Fitting a nanobody to ribosomal protein uL29

How can a few loops grip a helical surface where charged, polar and greasy side chains sit side by side? Covering hydrocarbon is usually favorable, but covering a charge without offering it a partner is costly. That is the problem posed by large ribosomal subunit protein uL29 from Wolbachia sp. subsp. Drosophila simulans. All structures and binding effects here are computed, not measured, and may be mistaken.

Target sequence: MDIADIESRSSQELHEILVNLRKEFVNLVFQKKLGQCNNISRFSLIRKSIARILTTLNKRRREEKNA

Starting nanobody: QVQLVESGGGLVQPGGSLRLSCAASGSKFSVKPWGWYRQAPGKQRELVAHITILGEADYADSVKGRFTISRDNAKNTVYLQMNSLKPEDTAVYYCNEAPTVGTQLSLGQAPGLPSWGQGTQVTVSS

Modelled complex:
Amino acid sequence: MDIADIESRSSQELHEILVNLRKEFVNLVFQKKLGQCNNISRFSLIRKSIARILTTLNKRRREEKNA
Amino acid sequence: QVQLVESGGGLVQPGGSLRLSCAASGSKFSVKPWGWYRQAPGKQRELVAHITILGEADYADSVKGRFTISRDNAKNTVYLQMNSLKPEDTAVYYCNEAPTVGTQLSLGQAPGLPSWGQGTQVTVSS
């Protein structure tokens, strides 16, 4: 997900996306262990998207404390 | 409440093509993975195509190379392009969320979900 898409979403939507991305990451780990997935780009895409979502959620949490 | 409206089914000859559409109401369409399921008479509903939140697709072996799933988050719509249709593809087709579990996606099985649409009938007659 790009930054503009992430910032357009509510924190609740981002938390739900995060849960589903973590499940997909675990599924890819299992597929890789079974020799069924060698697609490194899928791992990278998920990791980058999770990191961007967490950064945005942390920024919003800090802003709520300062309100 | 999520409402699911499948369309695009019909009667086709073997080798034919159909494009299914699914309109999903609700603000949470884009935060979920989605899938197309089918149920033939006397059989269990099975997952045949899955698309992730990030737009990556997986397919059951029986349809791989013939079916293409896609999604349009702006329209809350999931599509299934079906090519090279065979008589064994005859079924009622449904769309729904397709939760990913911590194991390989259970293609060919349908999870227990709270609600389903009416589906769209696909008939491939020889």

Numbering is sequential along each chain, with no antibody scheme. Substituted residues belong to the nanobody, and the partners they touch belong to the target. Each mutant is built from the current lead, initially the starting design, and compared with it.

Q: In CDR2, Leu54 nestles against the target's Met1, Leu21, Leu45 and Ile46, while Asp58 forms a salt bridge with Arg42. Tighter or looser binding after L54F/D58I?

A: Much looser, by prediction. The mutant cannot be placed reliably, so its contacts are unknown. Isoleucine cannot form the salt bridge, and phenylalanine may fit the hydrophobic patch poorly.

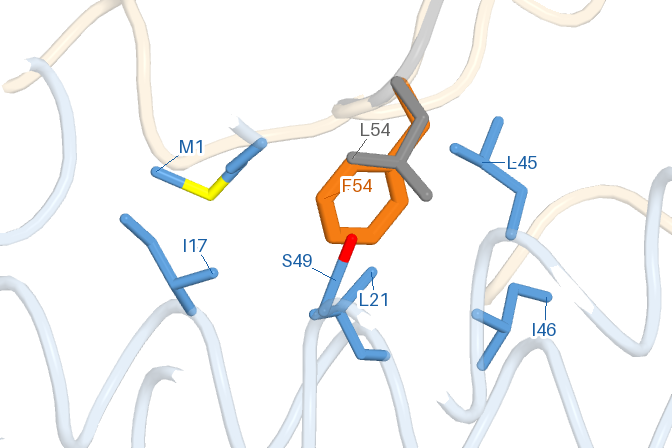
L54F, overlaid on the earlier design's pose near Met1, Leu21, Leu45 and Ile46, with the old side chain gray, the new one orange and target residues blue. These views use one predicted model apiece and draw its polar contacts as dashes; the text follows the consensus of the predictions, so the two can differ.

Q: Val31 in CDR1 touches the target's Glu13, Glu16 and Ile17, and its backbone hydrogen-bonds to Asn20. Glu56 in CDR2 pairs with Arg42. What binding outcome is expected from V31T/E56F?

A: Likely improved, and this becomes the current lead. Thr31 keeps valine's branched shape and adds a hydrogen bond to Glu16. Phe56 gives up the salt bridge but lies against both Arg42 and Leu45. Either change could account for the gain.

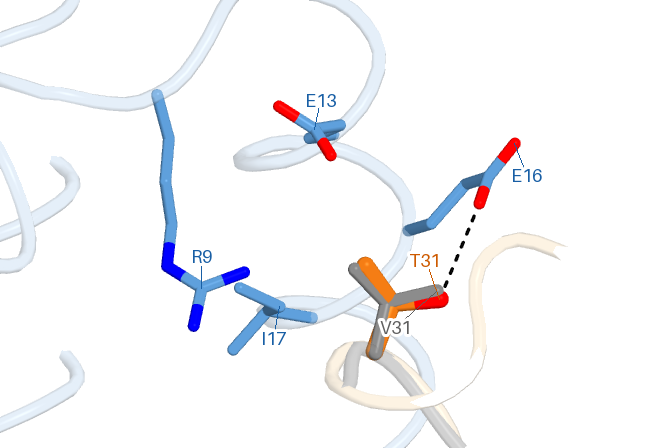
V31T beside the target's Glu13, Glu16 and Ile17.

Q: Ser30 hydrogen-bonds to the target's Arg9, Ile53 touches Ile17 and Asn20, Phe56 covers Arg42 and Leu45, and Thr103 in CDR3 meets Phe30. Is S30M/I53P/F56P/T103H predicted to be better, worse or the same?

A: Far worse, with no dependable bound structure. Proline restricts the backbone and lacks an amide hydrogen, so introducing two may distort CDR2.

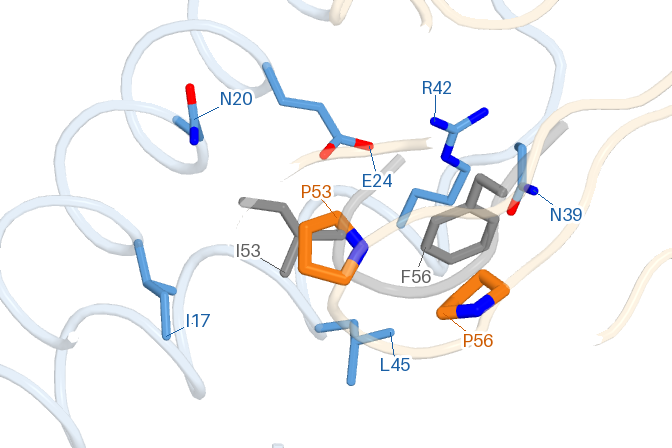
F56P and I53P with the target's Ile17, Asn20, Arg42 and Leu45.

Q: Lys28 in CDR1 forms a salt bridge with the target's Glu16, Thr31 hydrogen-bonds to that same glutamate, and Ser30 bonds to Arg9. Should K28Q/S30T/T31D tighten or loosen binding?

A: Loosen it, in the model. Thr30 retains the Arg9 bond, but Gln28 only grazes Glu16, and Asp31 brings a negative charge close to it. Trading attraction for repulsion probably hurts.

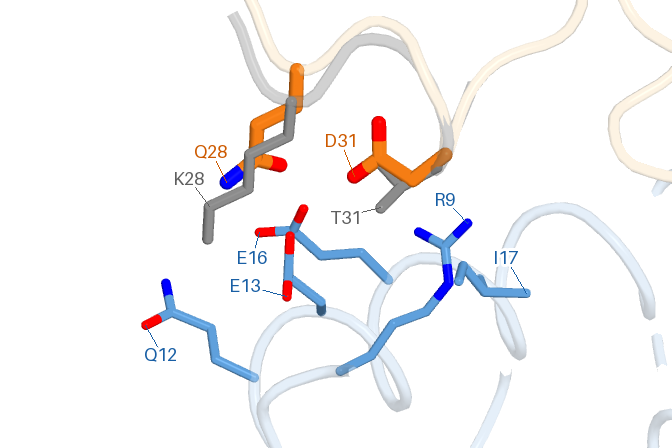
T31D and K28Q near the target's Glu13, Glu16 and Ile17.

Q: Ser30 bonds to the target's Arg9. In CDR3, Thr100 rests on Lys23 and Asn27, and Gly102 brushes Asn27 and Gln31. Give the expected outcome of S30T/T100Y/G102L.

A: Likely comparable, so the current lead stays. Thr30 preserves the hydroxyl's bond, Tyr100 touches Lys23 and Glu24, and Leu102 finds no lasting partner. The added bulk seems to buy little.

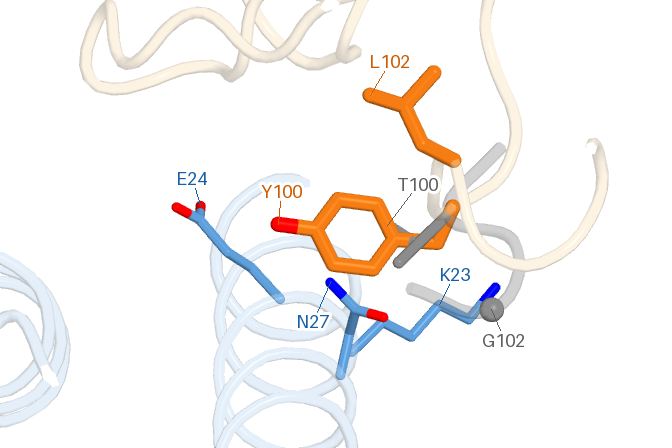
T100Y and G102L alongside the target's Lys23, Glu24 and Asn27.

Q: Leu54 sits among the target's Met1, Leu21, Leu45 and Ile46, and Thr103 touches Phe30. Would L54N/T103N bind better, worse or the same?

A: Worse, as predicted. Asn54 hydrogen-bonds to the Met1 backbone and still touches Leu45, but leaves Leu21 and Ile46. Asn103 shifts to Gln31. A polar bond apparently fails to repay the lost hydrophobic packing.

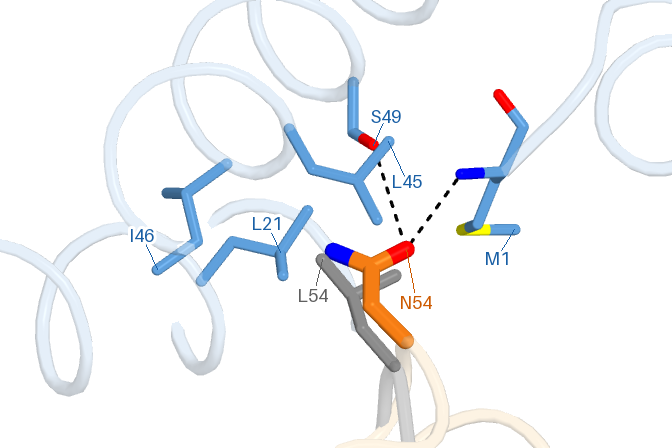
L54N amid the target's Met1, Leu21, Leu45 and Ile46.

Q: Lys28 pairs with the target's Glu16, Thr52 in CDR2 leans on Glu24, and Thr100 contacts Lys23 and Asn27. Tighter or looser after K28R/T52S/T100P?

A: Predicted tighter, making this the current lead. Arg28 keeps the salt bridge and also reaches Gln12. Ser52 only skims Glu24 and Arg42, Pro100 rests on Lys23, and the nanobody's Thr103 gains a hydrogen bond to Gln31. Arginine's broader charged group may help, as may proline's stiffening of CDR3.

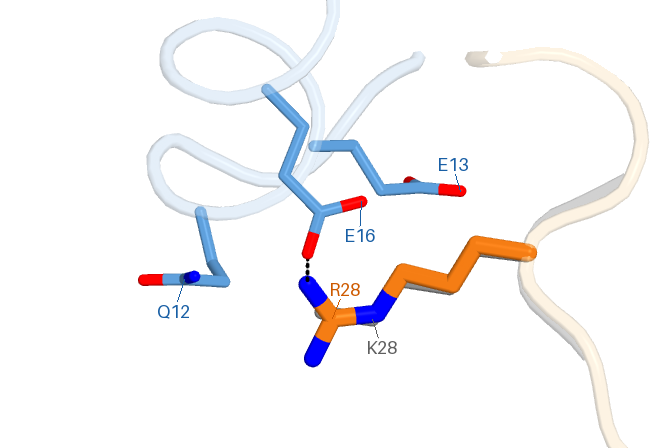
K28R next to the target's Gln12, Glu13 and Glu16.

Q: Lys32 in CDR1 grazes the target's Asn20, and Ser52 grazes Glu24 and Arg42. Leu54 occupies the patch around Leu21, and Phe56 spans Arg42 and Leu45. What is expected of K32L/S52N/L54F/F56L?

A: Likely severely impaired. Leu32 stays marginal, Asn52 hydrogen-bonds to Glu24, and Phe54 keeps leucine's partners while reaching Ser49. However, Leu56 loses Leu45 and the nanobody's Ile53 leaves Asn20. The bulkier residue at 54 may shift the loop, though other causes are possible.

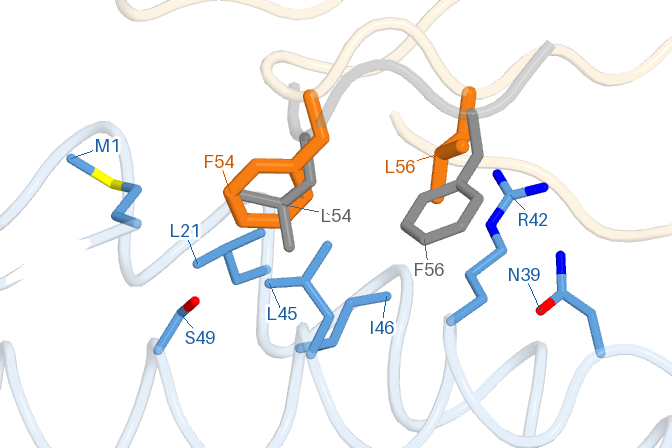
L54F and F56L with the target's Leu21, Arg42, Leu45, Ile46 and Ser49.

Q: Phe56 lies on the target's Arg42 and Leu45, and Asp58 pairs with Arg42. Is F56I/D58E modelled as better, worse or the same?

A: Much worse. Yet Ile56 keeps both partners and adds Ile46, and Glu58 retains the salt bridge. CDR3 trades Thr103's bond to Gln31 for backbone bonds to Asn27 and Gln31. These contacts do not explain so large a drop. The ring's flat face or aspartate's shorter reach may matter.

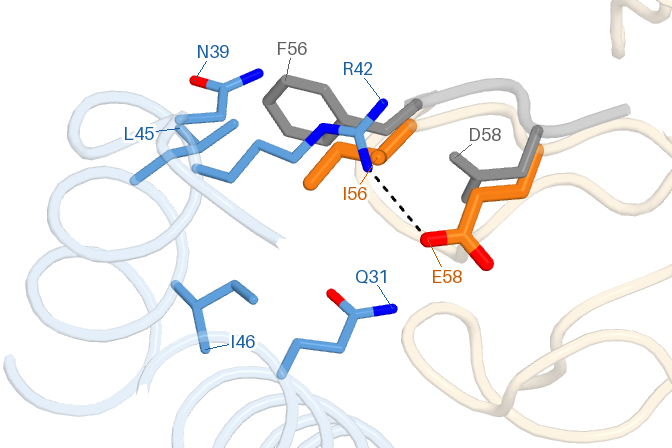
F56I and D58E near the target's Arg42, Leu45 and Ile46.

Q: Ser30 bonds to the target's Arg9, Ser52 skims Glu24 and Arg42, Phe56 covers Arg42 and Leu45, and Val101 in CDR3 touches Asn27 and Leu28. Does S30I/S52Q/F56E/V101P tighten or loosen the predicted binding?

A: It loosens it. Ile30 touches Arg9 without a hydrogen bond, Gln52 meets Glu24, and Glu56 regains its salt bridge but loses Leu45. Pro101 settles on Lys23, Glu24 and Asn27, while Pro100 leaves Lys23. The result is consistent with a ring suiting position 56 better than a charge.

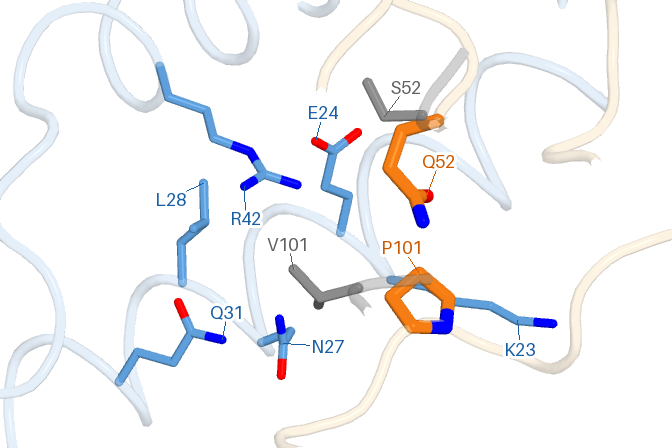
V101P and S52Q beside the target's Lys23, Glu24 and Asn27.

Q: Pro100 rests on the target's Lys23, and Val101 on Asn27 and Leu28. State the expected outcome of P100K/V101R.

A: Likely impaired. Lys100 has no stable contact, Arg101 scarcely reaches Gln31, and Thr103 loses its hydrogen bond. Neither new charge pairs with Glu24, so compact packing seems to be surrendered for little return.

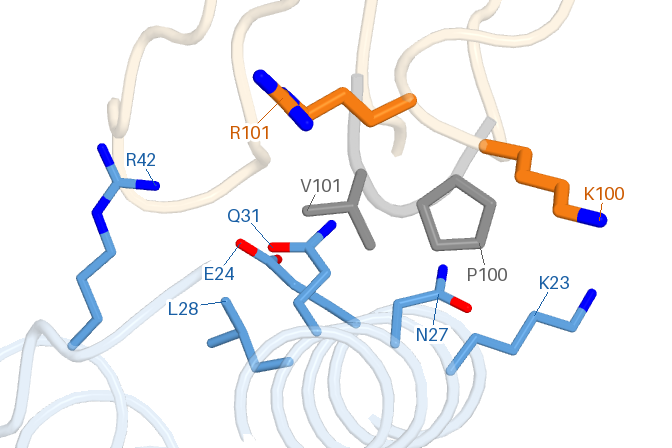
V101R and P100K around the target's Lys23, Glu24, Asn27 and Gln31.

Q: Thr31 touches the target's Glu13, Glu16 and Ile17 and hydrogen-bonds to Glu16. Ser52 skims Glu24 and Arg42, while Gln104 in CDR3 has no regular partner. Is the prediction for T31I/S52G/Q104S better, worse or the same?

A: Far worse. Ile31 keeps the packing but cannot bond to Glu16, Gly52 just brushes Glu24, and Ser104 remains unengaged. The missing hydroxyl at 31 and a floppier CDR2 may both contribute.

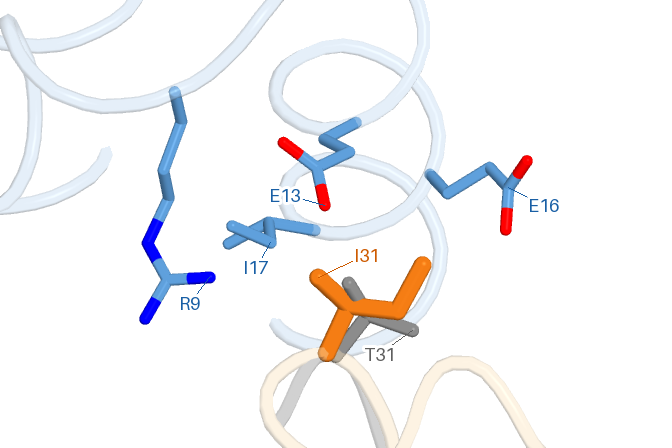
T31I among the target's Glu13, Glu16 and Ile17.

Q: Thr31 bonds to the target's Glu16, Pro100 touches Lys23, Val101 meets Asn27 and Leu28, and Thr103 bonds to Gln31. Tighter or looser after T31I/P100Y/V101T/T103L?

A: Looser, computationally. Tyr100 hydrogen-bonds to Asn20 and covers Lys23 and Glu24, and the Thr101 backbone bonds to Gln31. But Leu103 disengages, and Ile31 loses both Glu13 and the Glu16 bond. The gains apparently fall short of the losses.

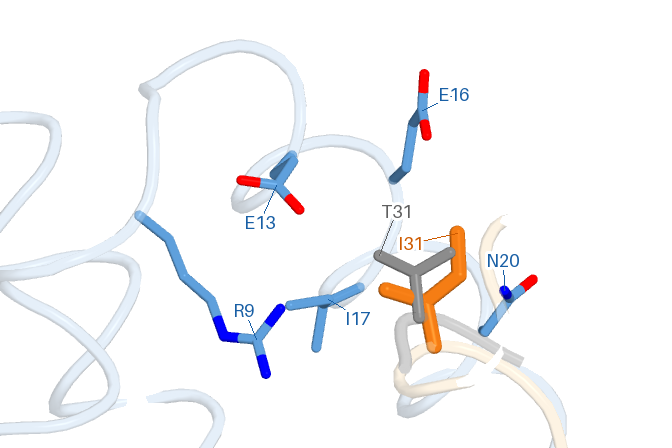
T31I with the target's Glu13, Glu16, Ile17 and Asn20.

Q: Arg28 touches the target's Gln12 and pairs with Glu16, while Ser52 lies lightly against Glu24 and Arg42. What outcome is expected for R28M/S52M?

A: Likely impaired. Met28 lies along Gln12, Glu13 and Glu16 without a salt bridge, Met52 presses on Glu24, and Thr103 loses its bond to Gln31. Greasy side chains are probably poor partners for these carboxylates.

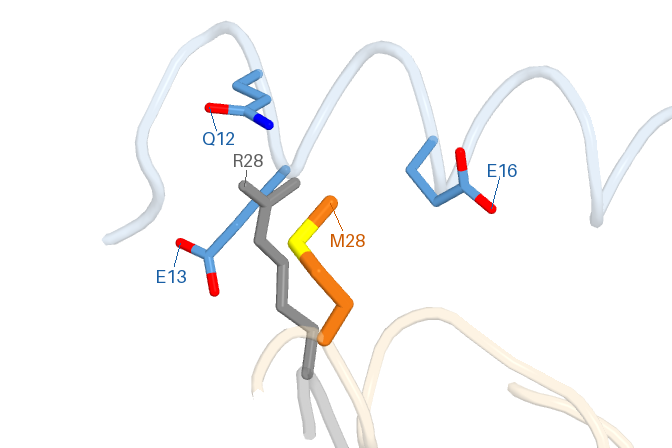
R28M near the target's Gln12, Glu13 and Glu16.

Q: Phe56 covers the target's Arg42 and Leu45, and Val101 touches Asn27 and Leu28. Pro99 and Gly108 in CDR3 make no sustained contact. Would F56Y/P99E/V101G/G108A bind better, worse or the same?

A: Better, by prediction, and it becomes the current lead. Tyr56 keeps the ring's partners, Glu99 brushes Asn27, and Ala108 stays clear. The Gly101 backbone bonds to Gln31 in place of Thr103, and Pro100 gains Asn20. Glycine may let CDR3 settle closer, but no substitution can be credited alone.

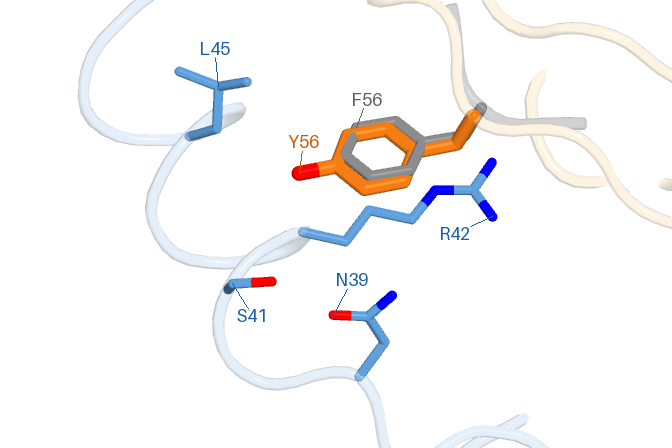
F56Y beside the target's Asn39, Ser41, Arg42 and Leu45.

Q: Leu54 contacts the target's Met1, Leu21, Leu45 and Ile46. Pro100 now lies on Asn20, Lys23 and Glu24, with a backbone bond to Asn27. Should L54V/P100E tighten or loosen binding?

A: Loosen it greatly, in the model. Val54 reaches only Leu45, while Glu100 keeps the backbone bond but loses Asn20. Valine appears too short for the patch, and a carboxylate beside Glu24 may add to the cost.

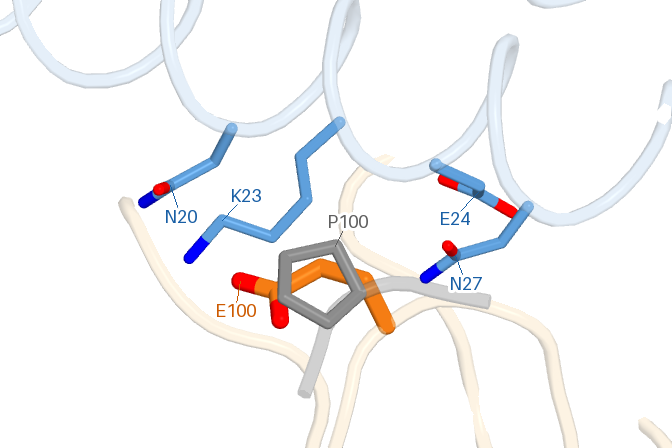
P100E against the target's Asn20, Lys23, Glu24 and Asn27.

Q: Tyr56 covers the target's Arg42 and Leu45, Pro100 spans Asn20, Lys23 and Glu24, Thr103 grazes Gln31, and Gln104 had no regular partner when last examined. Give the expected outcome of Y56F/P100V/T103G/Q104L.

A: Likely much impaired. Phe56 adds Ile46, Val100 keeps proline's contacts, Gly103 disengages, and Leu104 brushes Gln31 and Gln36. The nanobody's Gly101 loses its bond to Gln31. Such small contact changes hardly explain the drop, though replacing proline and adding glycine could leave CDR3 too mobile.

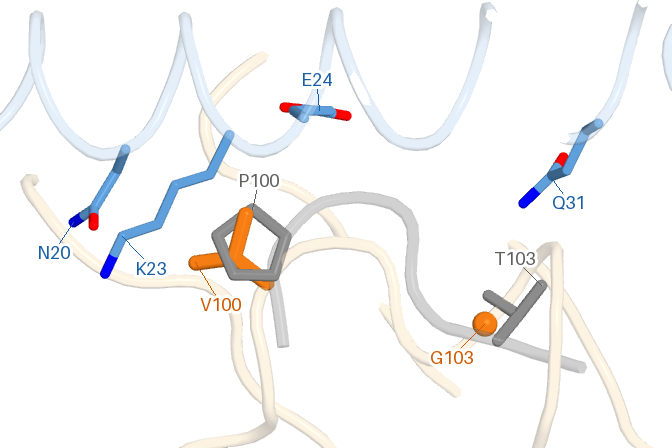
P100V and T103G with the target's Asn20, Lys23, Glu24 and Gln31.

The best design overall carries V31T/E56F, then K28R/T52S/T100P, then F56Y/P99E/V101G/G108A. It is predicted to bind far better than the starting nanobody, with a confidently modelled interface.

Final nanobody: QVQLVESGGGLVQPGGSLRLSCAASGSRFSTKPWGWYRQAPGKQRELVAHISILGYADYADSVKGRFTISRDNAKNTVYLQMNSLKPEDTAVYYCNEAEPGGTQLSLAQAPGLPSWGQGTQVTVSS

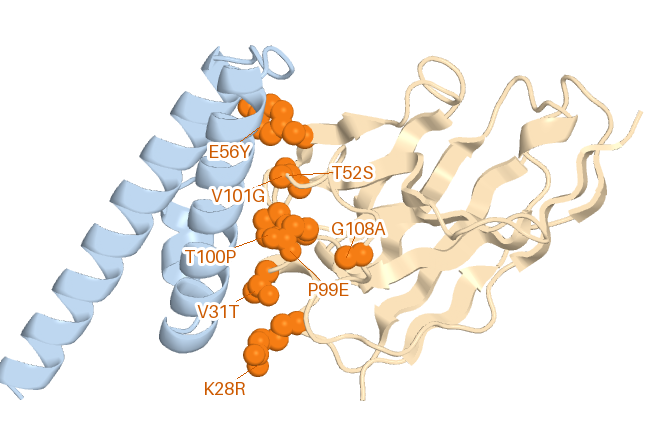
The final complex, with the target pale blue, the nanobody pale orange and side chains that differ from the start as orange spheres.

What does this target want from a binder? Most substitutions came in groups, so individual preferences are inferences. In CDR1, the predictions favor a positive charge at 28 and threonine at 31, both serving the target's Glu16, and a small hydroxyl at 30 for Arg9. In CDR2, they favor serine at 52, Ile53 against the target's Asn20 and Leu21, and leucine at 54 for the patch of Met1, Leu21, Leu45 and Ile46. An aromatic ring at 56 covers the target's Arg42 and Leu45, while aspartate at 58 supplies the salt bridge. In CDR3, they favor Pro100 and Gly101, whose backbones bond to the target's Asn27 and Gln31.

The predictions disfavor removing the charge at 28, an acidic or bulky greasy residue at 31, larger side chains at 52, prolines in CDR2, and charges at 100 or 101. Every mutant replacing Leu54 or Asp58 is also predicted to bind more weakly. Throughout, matching shape and chemistry appears to matter more than simply touching more of the target.